The target was the bacterial peptide methionine sulfoxide reductase MsrA.

Target sequence: MAQKELIVGGGCFWCTEAVFELLRGVSDVESGYANGDVPNPDYRMICGGDTGYAEVIRITYDDEIIDLDTLFDVFFATHNPTTLNRQGADEGTQYRSCICYEDEGTLKAAKRAIERAQADYNDPIVTTLEPLRNYYPAEDYHQDYYRQNPMQGYCNAVIPPKIVKLIEKFSDKVT

Starting minibinder sequence: MKELNRRLQRLMVAFMRLYERKYPSLSPKLQEKFSRAVGVLHAMAKKALKSGKKKDIINVINKFIDAIKELESQ

All structures and effects on binding described here were predicted by computation, and none was measured in an experiment.

The first candidate carried K46->L in the binder's second helix, where the lysine had rested against target E21 and L22. The mutation was predicted to be beneficial, and this design became the current lead. The binder shifted, with the leucine meeting target L22, Y146, R147 and I163, and several contacts along its first helix rearranged. A compact nonpolar side chain probably suited this largely hydrophobic patch better than a charged one.

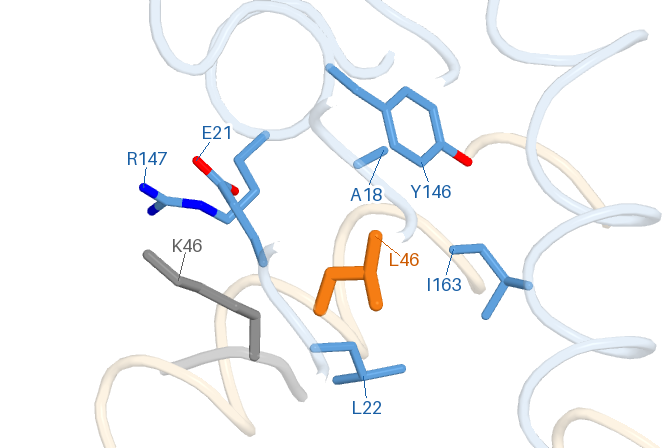
Binder K46->L, with the old side chain in gray, the new one in orange, and target residues including L22, Y146 and I163 in blue. Throughout, dashed lines are the polar contacts of just the one model drawn; the text follows the consensus of the predictions, so the two can differ.

The next candidate combined M12->F, R17->Y and L46->Y. In the first helix, the methionine had touched target I167 and the arginine had formed a salt bridge with target E168; the leucine occupied the patch just described. The modelled interface deteriorated sharply. No reliable binding arrangement emerged, so crowding by the rings and loss of the charge pair were only possible explanations.

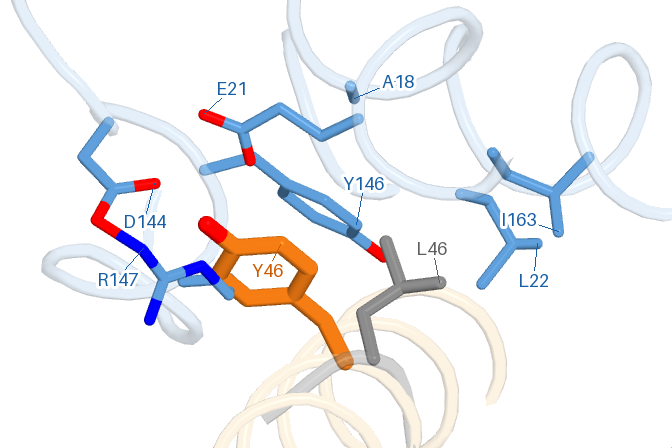
Binder L46->Y, overlaid on the earlier pose near target L22, Y146 and R147.

Q9->I, M12->L and A43->L came next. Binder Q9 and M12 had both touched target I167, with the glutamine also hydrogen-bonding to the backbone of target T175, while the alanine lay against target Y146 and P150. The set was predicted to be strongly deleterious. The binder could not be placed with confidence, leaving no contacts to explain why.

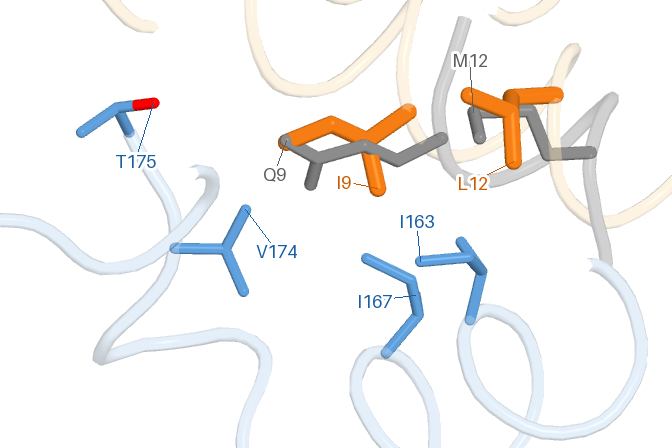
Binder Q9->I and M12->L near target I167, V174 and T175.

Another candidate paired R36->Q with L49->F in the second helix. The arginine had only grazed target M151 and N156, and the leucine had touched target L22. The modelled interface improved, and both mutations were carried forward. The glutamine settled against target M151, while the phenylalanine spanned target L22 and T175. The ring's longer reach may have helped, although its effect could not be separated from the glutamine's.

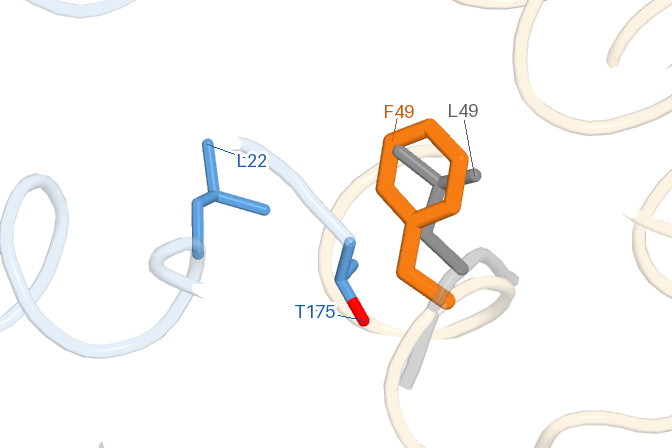
Binder L49->F beside target L22 and T175.

Q9->Y, G39->F and K50->W were then tried together. The glutamine still met target I167 and T175, the glycine's backbone hydrogen-bonded to target Y146, and the lysine formed a salt bridge with target D144 beside the like-charged target R147. This combination was predicted to be highly deleterious. It yielded no dependable pose, perhaps because the bulky rings could not fit where polar contacts had been.

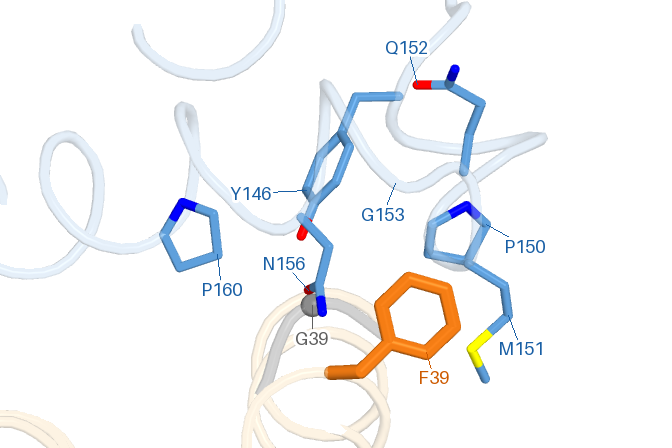
Binder G39->F near target Y146, P150 and N156.

The following candidate introduced Q9->L, Y19->K and S35->T. The glutamine had contacted target I167 and T175, the tyrosine had no lasting partner, and the serine had just brushed target N156. Predicted to be beneficial, all three mutations entered the current lead. The leucine gave up a hydrogen bond but lay against target I167 and V174, and the threonine reached target A157. Binder Q36 also gained a hydrogen bond to target N156, and binder H42 met target Y146. Better nonpolar packing plausibly contributed, though no mutation was tested alone.

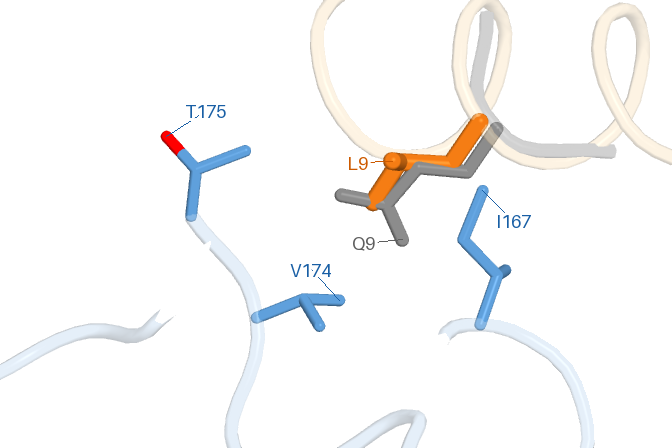
Binder Q9->L beside target I167, V174 and T175.

L9->V, R17->N and V38->I altered the leucine on target I167 and V174, the arginine paired with target E168, and a valine on target P160. The modelled interface deteriorated severely. With no trustworthy pose the cause remained open, although asparagine could not have preserved the salt bridge.

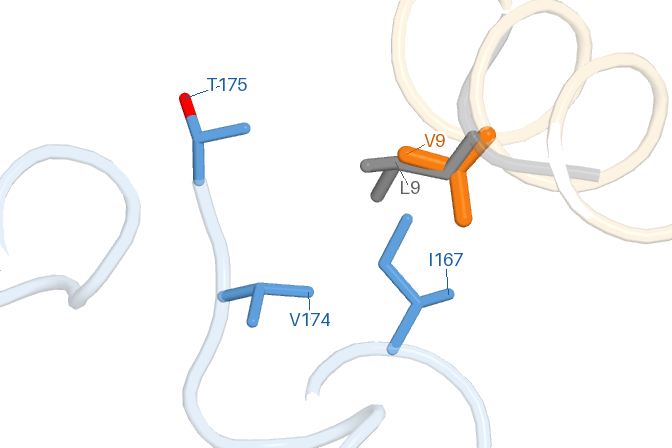
Binder L9->V, superimposed on the earlier pose near target I167 and V174.

Next came M16->H, K29->E and K47->G. The methionine had lain against target P161 and V164, binder K29 had made no consistent contact, and binder K47 had skimmed target R147. The modelled interface improved, making this the current lead. The histidine kept the methionine's partners, the other two positions stayed peripheral, and binder L46 gained contact with target A18. The contacts explained little, though removing a positive charge near target R147 may have helped.

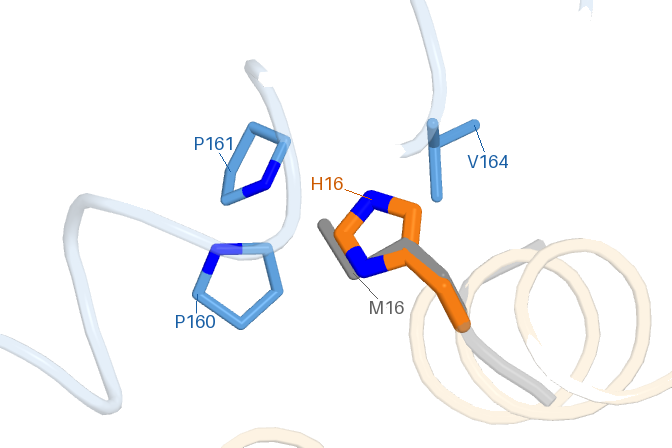
Binder M16->H beside target P160, P161 and V164.

V13->I, A43->N and L46->R changed three nonpolar residues. The valine had touched target V164, I167 and E168; the alanine, target Y146 and P150; and the leucine, target A18, L22 and Y146. Together they were predicted to be strongly deleterious. No convincing complex formed in the model. One plausible liability was returning a positive charge to the hydrophobic patch near target R147.

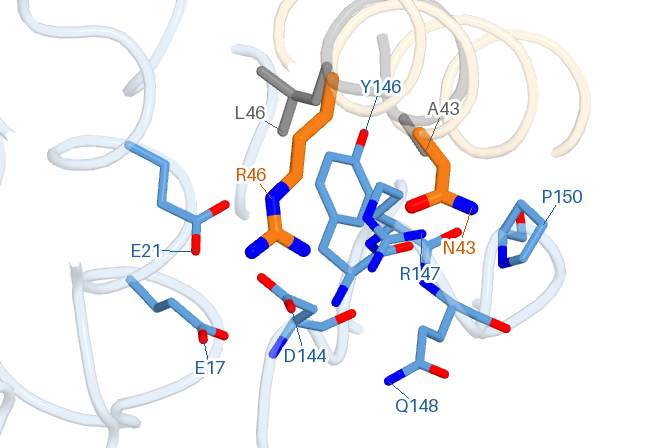
Binder L46->R and A43->N, overlaid on the earlier pose near target Y146, R147 and P150.

A further candidate combined V13->L, H42->F and A43->F. The valine and alanine had the partners just described, while the histidine sat among target Y146, P160 and I163. The modelled interface deteriorated. Binder L13 lacked the contact with target E168, F42 exchanged target Y146 for V164, and F43 additionally reached target C155. The larger side chains may have disturbed an already close fit.

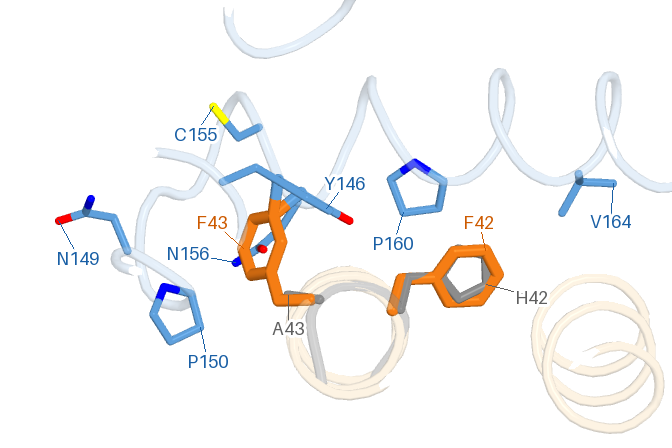
Binder A43->F and H42->F near target Y146, P150, C155 and P160.

Q36->H, G39->F and G47->Q all fell in the second helix. The glutamine had hydrogen-bonded to target N156 and the backbone of target G153, binder G39 had bonded to target Y146, and binder G47 had scarcely reached target R147. The candidate was predicted to be markedly deleterious. The phenylalanine spread across target Y146, P150, C155, N156 and P160, but the histidine touched only target M151, and binder A43 lost target P150. The added packing apparently did not make up for lost hydrogen bonds or possible crowding.

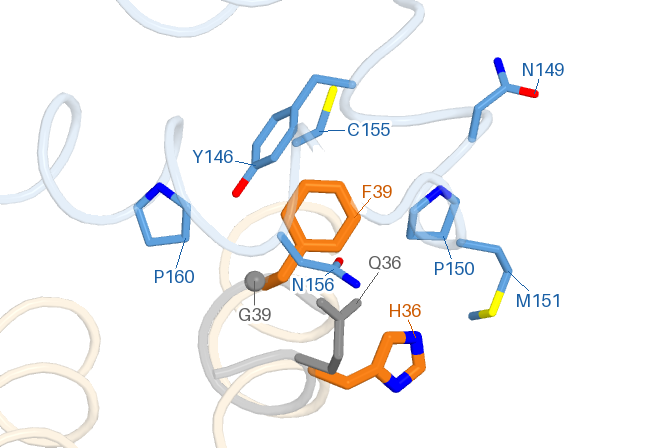
Binder G39->F and Q36->H near target Y146, M151 and N156.

H16->F was tested alone, replacing the histidine on target P161 and V164. It was predicted to be neutral, and the current lead kept its histidine. The phenylalanine held both contacts and added target P160, suggesting that this site accepted either ring and gained little from extra hydrophobic surface.

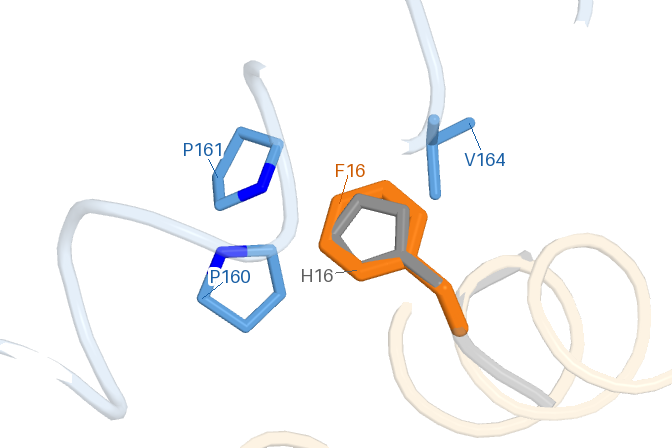
Binder H16->F beside target P160, P161 and V164.

F49->Y added a hydroxyl to the ring lying against target L22 and T175. Here the modelled interface deteriorated. The partners were unchanged, so contacts did not explain the result; the hydroxyl may have lost access to water without finding a hydrogen bond in return.

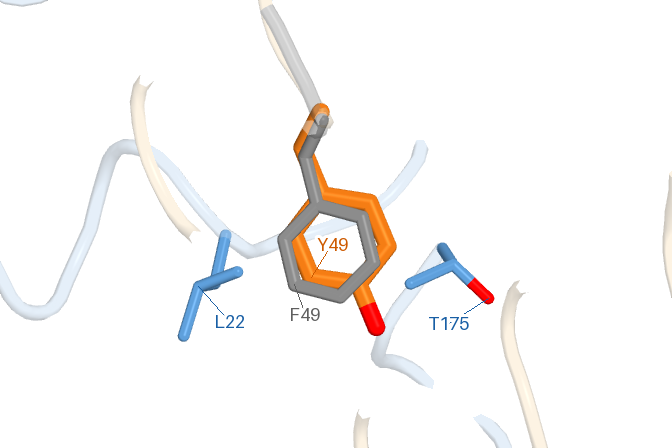
Binder F49->Y beside target L22 and T175.

L9->F, V38->R and K50->M replaced the leucine on target I167 and V174, the valine on target P160, and the lysine paired with target D144. The mutations were predicted to be severely deleterious. The binder's position became uncertain, leaving the charge at a nonpolar site, the larger ring and the missing salt bridge all as suspects.

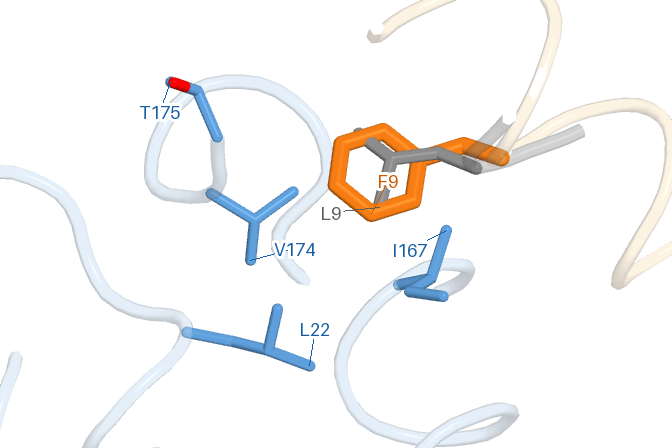
Binder L9->F, superimposed on the earlier pose near target I167, V174 and T175.

Another candidate carried Q36->S, V40->L and H42->W. The glutamine had hydrogen-bonded to target G153 and N156, the valine had lightly touched target P150, M151 and N156, and the histidine had met target Y146, P160 and I163. The modelled interface deteriorated greatly. The serine contacted only target M151, the leucine remained marginal, and the tryptophan traded target Y146 for V164. Binder M12, T35 and A43 also lost contacts, suggesting that the changes had unsettled the fit of both helices.

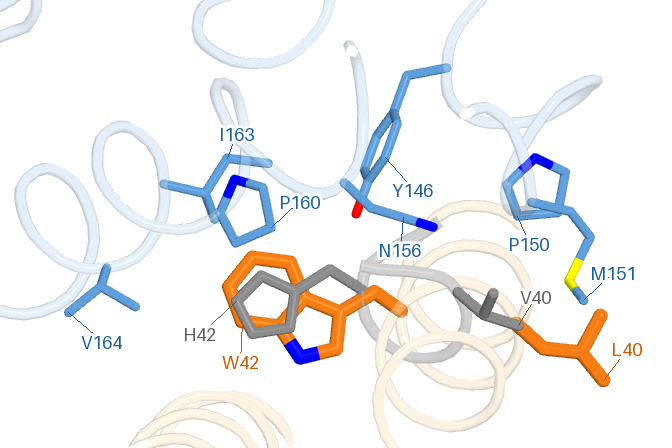
Binder H42->W and V40->L near target Y146, P150, P160 and I163.

The best design overall carried Q9->L, M16->H, Y19->K, K29->E, S35->T, R36->Q, K46->L, K47->G and L49->F. Its interface was modelled with confidence and was predicted to be far better than that of the starting design.

Final minibinder sequence: MKELNRRLLRLMVAFHRLKERKYPSLSPELQEKFTQAVGVLHAMALGAFKSGKKKDIINVINKFIDAIKELESQ

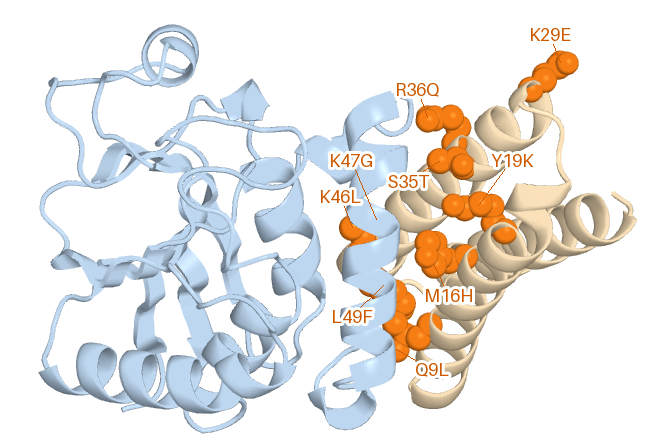
The final complex, with the target in pale blue, the binder in pale orange, and side chains that differ from the start as orange spheres.

Against this target, the predictions favored closely fitted nonpolar side chains supported by a few polar contacts. The clearest evidence came from single mutations: leucine over lysine at binder position 46, facing target L22 and Y146; phenylalanine over tyrosine at 49, facing target L22 and T175; and either histidine or phenylalanine at 16, over target P161 and V164.

The remaining preferences were inferred from combined mutations and were less certain. On the binder's first helix, the predictions favored nonaromatic, hydrophobic L9, M12 and V13 around target I167, with R17 paired to target E168. On the second, they favored T35 against target A157, Q36 hydrogen-bonding to target G153 and N156, V38 and H42 on target P160, small G39 and A43 beside target Y146, and K50 paired to target D144. They disfavored combinations that enlarged binder positions 39, 42 or 43, placed arginine at 38 or 46, or removed the salt bridges or the hydrogen bonds of binder Q36.